The target is a bAvd-like domain-containing protein from Gammaproteobacteria.

Target sequence: MLEDLVEAAYTQQKKPPLTRANRQLAIVRHLWRLAYELKVIPQRRYQHGAKLIDELGRQIGGWLRGQTQ

Starting minibinder sequence: SEEDDDLDEDDDDDDAADDAAAANLSDAVRAARILKKLKKLRKLMTKLIKENGGTNEILLIPLSAFTKFAKTILKAIS

Predicted structure:
Amino acid sequence: MLEDLVEAAYTQQKKPPLTRANRQLAIVRHLWRLAYELKVIPQRRYQHGAKLIDELGRQIGGWLRGQTQ
Amino acid sequence: SEEDDDLDEDDDDDDAADDAAAANLSDAVRAARILKKLKKLRKLMTKLIKENGGTNEILLIPLSAFTKFAKTILKAIS
């Protein structure tokens, strides 16, 4: 929380919060796959969520690349 | 648009992933695309939890992780 507020005050850099979000998305991806492997998520729903997670990752990655640092 | 309320249940043709690799999209475009995907993923996870009786812990764990991710992204967007 405090780290986020300091970063917002200097808000010329989006790289650190985007990098944190990218790591958090990797956790979401692993937990989503685990739920599928434990047979709680049907295959069609799993594939849909995995596609959305991958698309989110591509947007974050492209955004990070565009942050000219 | 008002006709999107039924069609937002499933994923559409958001294959803008090729554009997502481009480095020069504006922050507003990035934010809008990410917010759209967040909404869809939240709906999918919430629907699954409801279909499974609302208390399946195996589904609540990825939803909790997603919630932390969404908070971080929303702060980055704001």
């Amino acid at each position: 929380m405090l780290e986020d507020l300091v970063e917002a005050a200097y808000t010329q850099q989006k790289k650190p919060p985007l990098t944190r979000a990218n790591r958090q998305l990797a956790i979401v991806r692993h937990l989503w796959r685990l739920a599928y492997e434990l047979k709680v998520i049907p295959q069609r729903r799993y594939q849909h969520g995995a596609k959305l997670i991958d698309e989110l990752g591509r947007q974050i990655g492209g955004w990070l690349r565009g942050q000219t640092q | 648009s008002e006709e999107d309320d039924d069609l937002d249940e499933d994923d559409d043709d958001d294959d803008a992933a090729d554009d997502a690799a481009a480095a020069n999209l504006s922050d507003a475009v990035r934010a809008a695309r990410i917010l759209k995907k967040l909404k869809k993923l939240r709906k999918l996870m919430t629907k699954l939890i409801k279909e499974n009786g609302g208390t399946n812990e195996i589904l609540l764990i990825p939803l909790s992780a997603f919630t932390k991710f969404a908070k971080t992204i929303l702060k980055a967007i704001s």

All structures and binding changes described here are computed predictions, not measurements.

The first mutant is L48M/L59F. Binder L48, in helix 1, touches target W32, I41 and R45, while L59, in helix 2, touches target V40 and I41. In our calculations, the pair is predicted to weaken binding, so the starting sequence remains the working design. M48 meets target V40 and I41, F59 keeps only V40, and binder I58 leaves target A35 and L38. The bulkier phenylalanine may be displacing its neighbour.

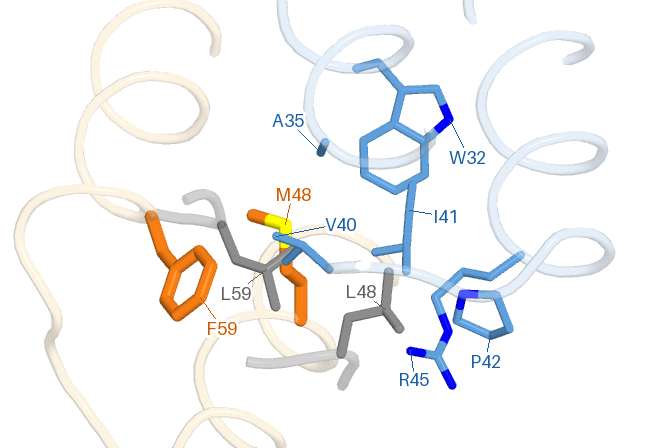
L48M/L59F near target W32, V40, I41 and R45, with old side chains gray, new ones orange and target residues blue. Dashes in these pictures mark polar contacts in a single prediction; the description keeps to bonds found in a majority of the models.

In K37S/K68P, the helix 1 lysine lies against target L56 and forms a salt bridge with target E55, whereas K68, in helix 2, only grazes target Q24. The modelled complex seems just as tightly bound, and neither mutation is kept. S37 retains L56 but loses E55, suggesting that this salt bridge contributes little.

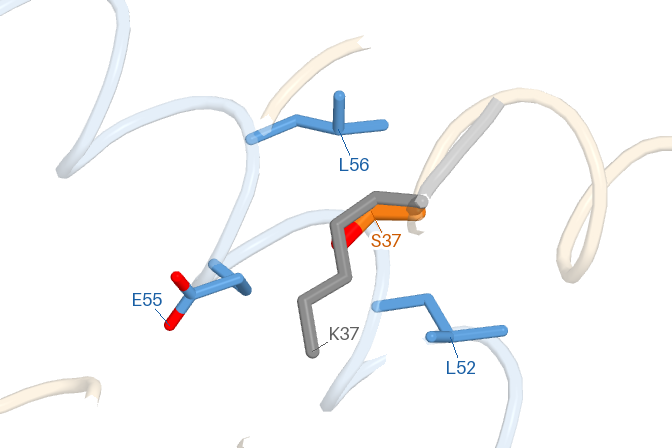
K37S beside target L52, E55 and L56.

E51K/P62I changes a helix 1 glutamate paired with target R45 and a helix 2 proline resting on target L31. The pair seems not to matter for predicted binding and is set aside. K51 puts a positive charge near R45, while I62 reaches target W32 as well as L31. Repulsion and extra packing may cancel, or both may be minor.

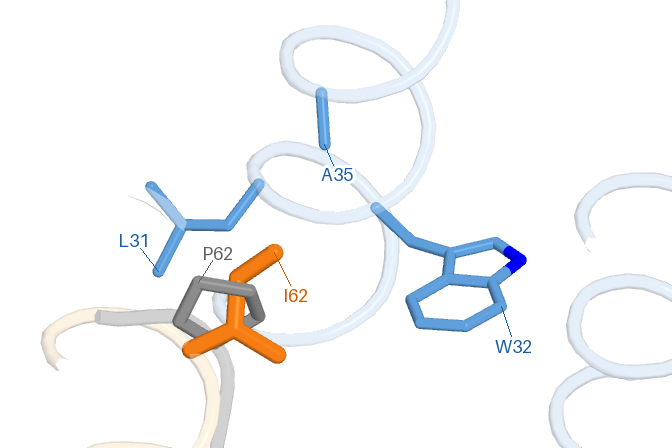
P62I beside target L31, W32 and A35.

N56V/K75N alters a loop asparagine that brushes target V40 and a helix 2 lysine with no lasting target contact. Binding is predicted to weaken greatly, and the mutant is dropped. It cannot be placed reliably on the target. The old contacts do not explain this, although a branched valine might fit the loop's backbone poorly.

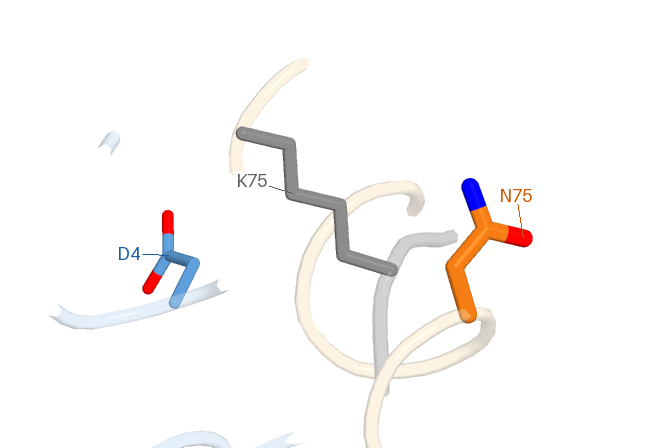
K75N with target D4, the mutant overlaid on the working design's pose.

R30I/L38A lies within helix 1. Binder R30 covers target G62 and W63 and hydrogen bonds to target Q59 and the G62 backbone; L38 touches target L56. With these mutations, the modelled complex seems far more loosely bound, and both are discarded. The binder shifts, I30 keeps only W63, and A38 hardly reaches L56. Either shorter side chain could be responsible.

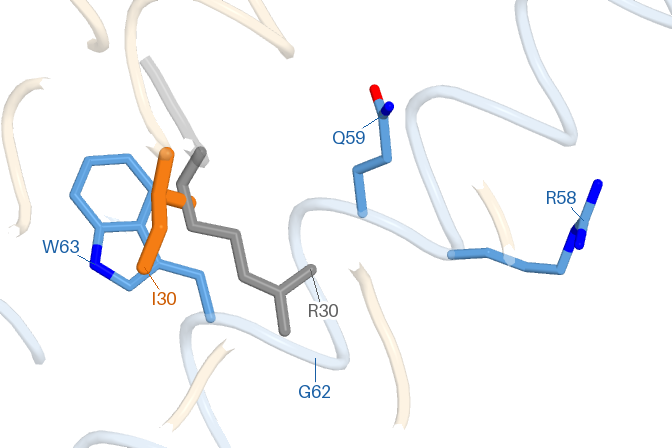
R30I among target R58, Q59, G62 and W63.

In A23M/A65M, the loop alanine skims target G62, R65 and G66, and the helix 2 alanine sits against target V28. The pair seems to hurt predicted binding severely and is not kept. M23 remains peripheral, M65 adds target I27, and the binder moves, with its R30 losing the hydrogen bond to target Q59 and its packing against G62. Added bulk may pry the helices out of position.

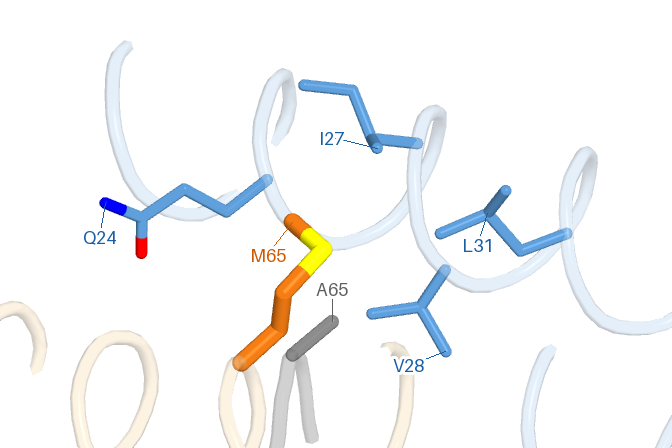
A65M among target Q24, I27, V28 and L31.

L48V/E51D shortens the helix 1 leucine touching target W32, I41 and R45, along with the glutamate paired with R45. Our calculations predict essentially unchanged binding, so the working design stands. V48 keeps only R45, and D51 has no stable partner. New interactions may compensate: binder D4 pairs with target R45, and binder N52 hydrogen bonds to the backbone of target V40.

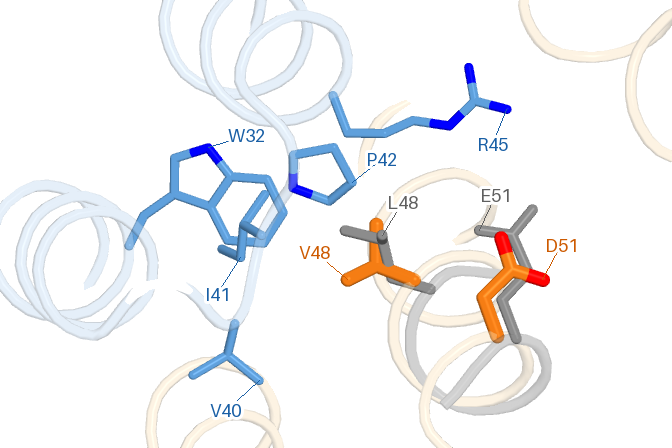
L48V/E51D near target W32, V40, I41 and R45.

R30I/A76R replaces the arginine facing target Q59, G62 and W63, and a helix 2 alanine that touches target P17 and makes a backbone hydrogen bond to target K14. The computed complex seems much more loosely bound, and the mutant is dropped. I30 again retains only W63. R76 contacts target P17, L18 and W63 but loses the K14 bond, and binder I77 leaves W63. The recurrence casts suspicion on R30I without isolating it.

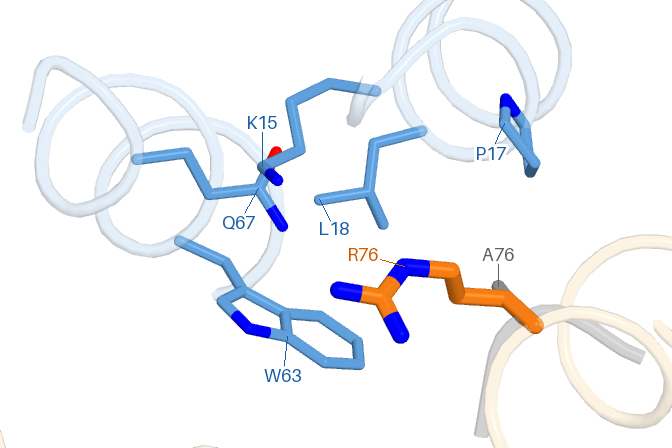
A76R near target P17, L18 and W63.

A31L/F66Y enlarges a helix 1 alanine just within reach of target W63 and a helix 2 phenylalanine touching target V28. The combination appears very harmful to predicted binding and is rejected. No dependable arrangement of the complex emerges. The larger leucine or the added hydroxyl may disturb close packing.

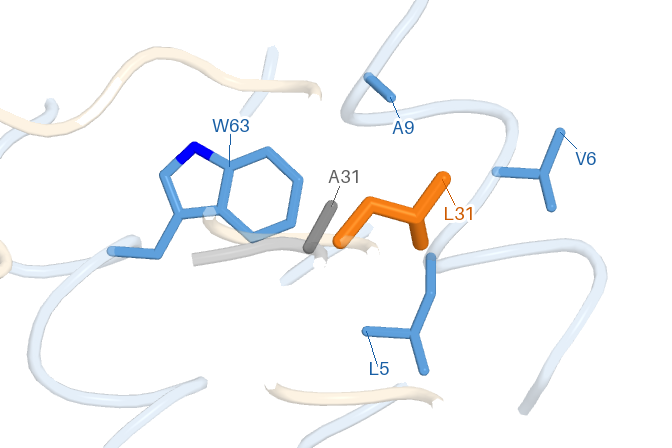
A31L with target L5, V6, A9 and W63.

A23L/F69N changes the loop alanine near target G62, R65 and G66, and a helix 2 phenylalanine surrounded by target A21, Q24, L25, L56 and I60. Binding is predicted to fall sharply, and the working design is retained. The mutant's placement is uncertain. A small polar amide is probably a poor substitute for an aromatic ring in this largely hydrophobic pocket, although A23L may contribute.

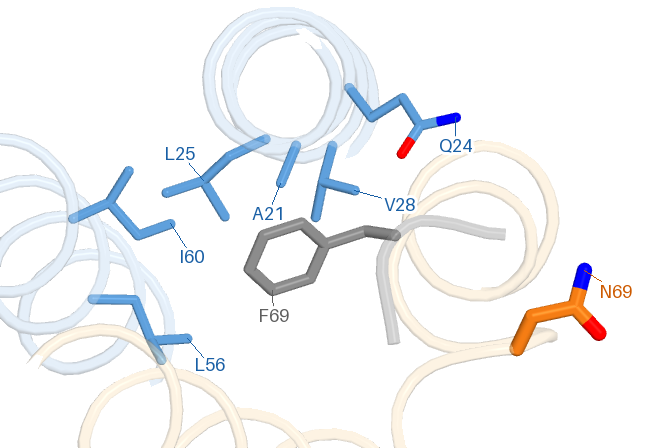
F69N among target A21, L25, L56 and I60, overlaid on the working design's pose.

In D6A/L38M, the loop aspartate has no persistent target contact, and the helix 1 leucine touches target L56. The modelled complex seems more tightly bound, and this mutant becomes the working design. A6 makes no stable contact and M38 stays against L56, while binder L41 gains target I53 and binder T72 gains target P17. Flexible methionine may let the helices settle, but those contacts also appeared with E51K/P62I without benefit, and removing a negative charge could matter too.

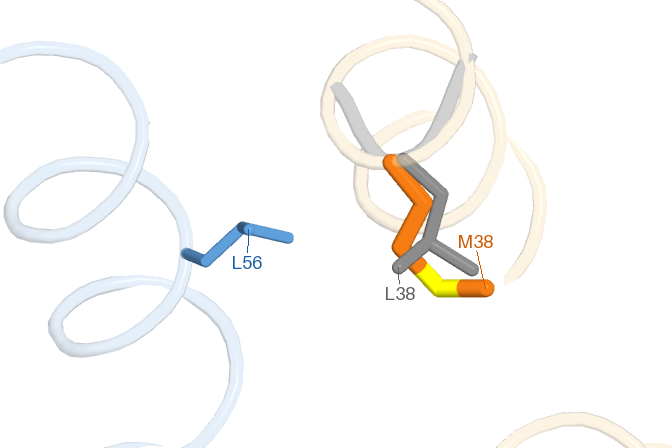
L38M beside target L56.

D27H/M45I alters helix 1, where D27 now touches target K14 and W63, hydrogen bonding to the latter, and M45 rests on target W32. The pair seems to hurt predicted binding and is not adopted. H27 keeps the W63 interactions and adds a hydrogen bond to target Q67 but loses K14; I45 still meets W32. Losing an acid near the lysine, or putting a branched residue in the helix, may account for the decline.

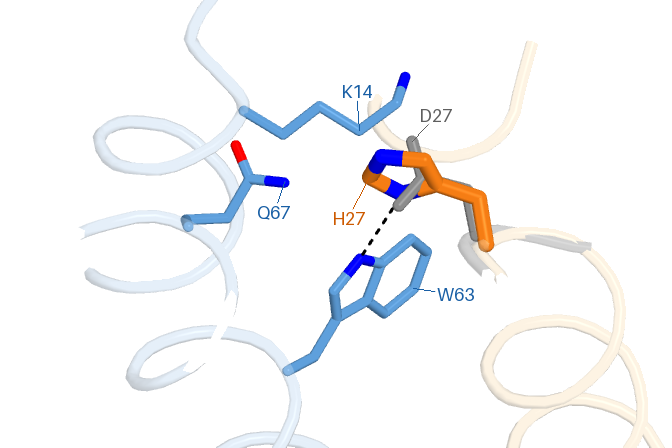
D27H near target K14, W63 and Q67.

A6S/L48V changes the new loop alanine, which lacks a stable target partner, and the leucine against target W32, I41 and R45. Our calculations predict about the same binding, and neither mutation is carried forward. S6 likewise has no partner, and V48 keeps only R45. Binder N52 again bonds to the target V40 backbone, and binder P62 reaches W32, possibly offsetting the lost packing.

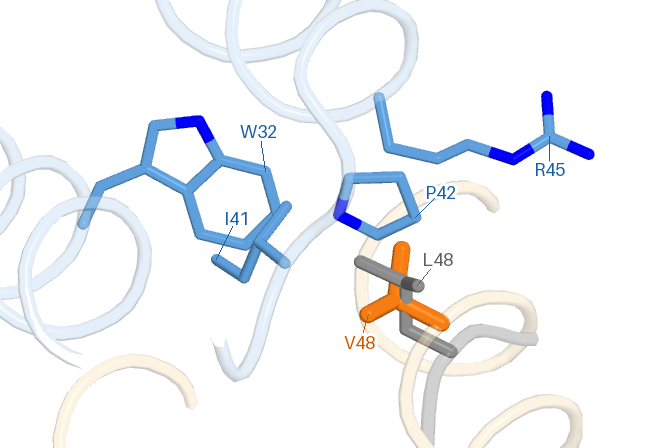
L48V near target W32, I41, P42 and R45.

E51T/P62L replaces the glutamate paired with target R45 and the proline on target L31. The computed complex seems about as tightly bound as before, so the working design stays. T51 loses the salt bridge, and L62 spans target L31 and W32. As with P62I, binder L59 leaves target I41 and binder A65 leaves target V28, suggesting that packing is merely redistributed.

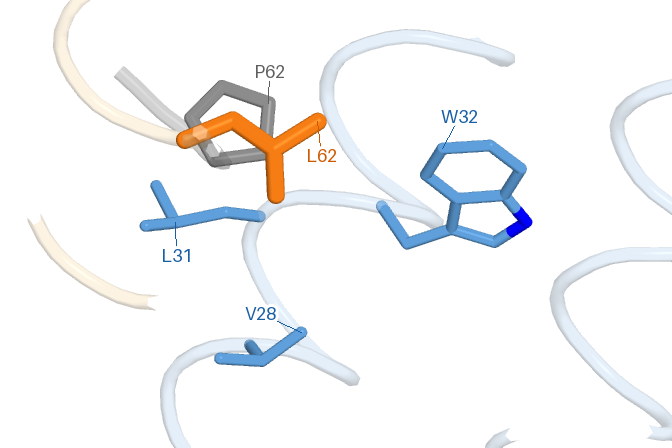
P62L beside target V28, L31 and W32.

In R30M/A65L, the arginine contacts target Q59, G62 and W63, and the alanine contacts target V28. The pair appears to damage predicted binding greatly and is discarded. M30 holds only W63, L65 adds target I27, and binder F69 loses target Q24 and L56. Both mutations resemble earlier unfavorable pairings, so reduced coverage at position 30 and crowding at 65 are each plausible causes.

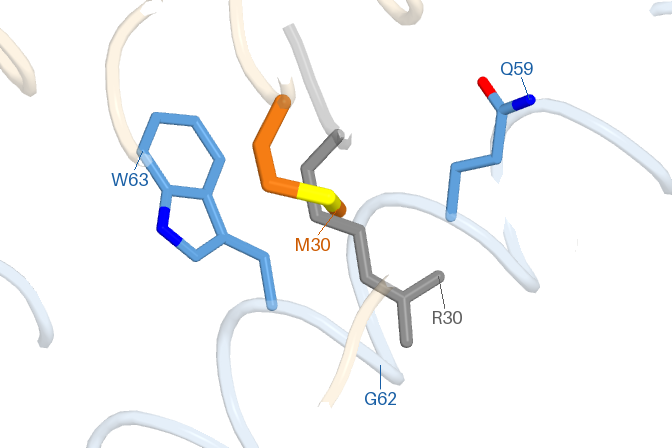
R30M beside target Q59, G62 and W63.

R30H/L63Y changes the same arginine, hydrogen bonded to target Q59 and lying over G62 and W63, and a helix 2 leucine with no regular target contact. Binding is predicted to strengthen, and both mutations join the working design. H30 loses the Q59 bond but, unlike isoleucine or methionine, keeps G62 alongside W63. Binder D27 gains a hydrogen bond to target Q67, and binder A31 settles against W63. The flat histidine ring may suit the shallow surface at the glycine. Y63 makes no stable target contact, though it could act indirectly.

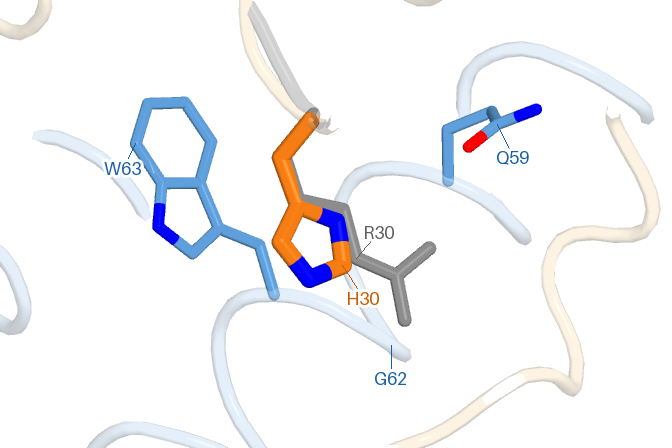
R30H beside target Q59, G62 and W63.

I34G/K47M alters helix 1, where I34 nestles among target Q59, I60 and W63, and K47 lies near the similarly charged target R45. The modelled complex seems far more loosely bound, and the mutant is dropped. Its orientation cannot be assigned with confidence. Glycine removes a hydrophobic side chain and tends to destabilize helices, probably outweighing any relief of charge repulsion.

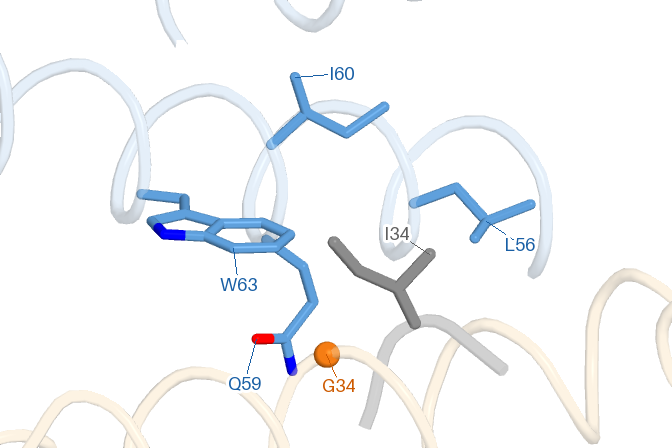
I34G among target L56, Q59, I60 and W63, overlaid on the working design's pose.

E2D/P62V changes a loop glutamate without a lasting target contact and the proline against target L31. The pair seems to make little difference to predicted binding and is not kept. D2 remains unengaged and V62 adds target W32, while binder R33 loses target Q59 and binder A65 loses target V28. Once more, reaching W32 from position 62 appears to bring no net gain.

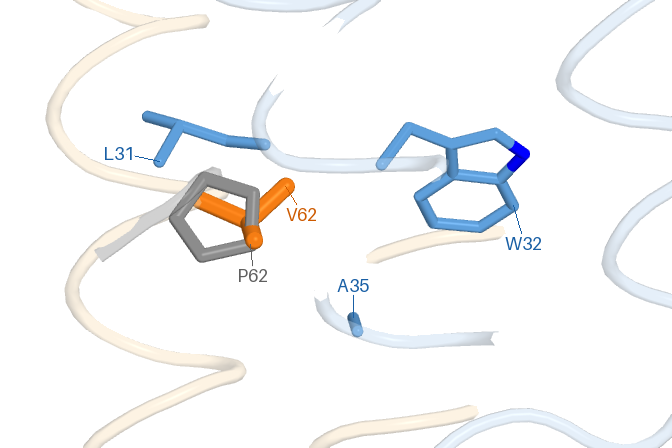
P62V beside target L31, W32 and A35.

In A21M/I73V, the binder's loop alanine grazes target R65, and its helix 2 isoleucine touches target A21 and I60. Our calculations predict much weaker binding, and the working design is retained. No reliable complex is obtained. Trimming the isoleucine may leave a gap beside binder F69, but the bulkier loop residue cannot be excluded as the cause.

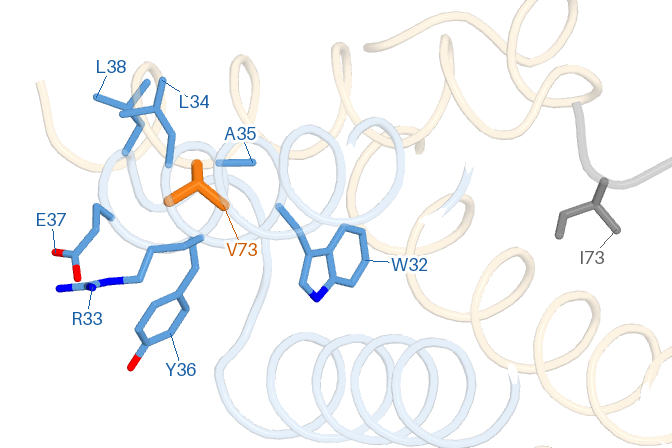
I73V with target W32, A35 and L38, overlaid on the working design's pose.

The best design overall carries D6A/R30H/L38M/L63Y. It has a confidently modelled interface and is predicted to bind far better than the starting minibinder.

Final sequence: SEEDDALDEDDDDDDAADDAAAANLSDAVHAARILKKMKKLRKLMTKLIKENGGTNEILLIPYSAFTKFAKTILKAIS

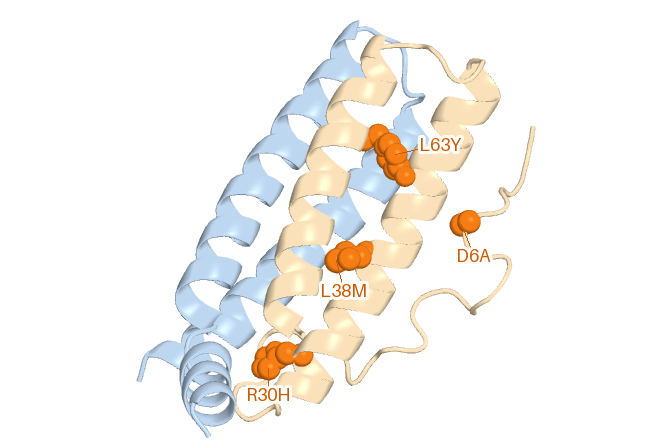
The final complex, with the target pale blue, the binder pale orange and the side chains that differ from the start as orange spheres.

Against this target, the predictions favor a pair of helices presenting a closely fitted hydrophobic face. Binder I34, F69 and I73 appear to carry its core around target I60, with I34 extending to target W63 and F69 to target L25 and L56. Binder L44, M45, I58 and L59 continue that face across target W32, V40 and I41. The preferred combination has methionine at binder position 38 against target L56, histidine at 30 over target G62 and W63, and aspartate at 27 hydrogen bonding to target W63 and Q67. The salt bridges from binder positions 37 and 51 seem dispensable, position 48 tolerates valine, and position 62 accepts several aliphatic residues.

Because mutations come in pairs, individual preferences remain inferences. The predictions argue against shrinking binder positions 34, 38, 69 or 73, placing aliphatic residues at 30 that give up target G62, and enlarging the alanines at 31 and 65. They also favor leaving binder loop positions 21, 23 and 56 as they are, despite their slight contact with the target.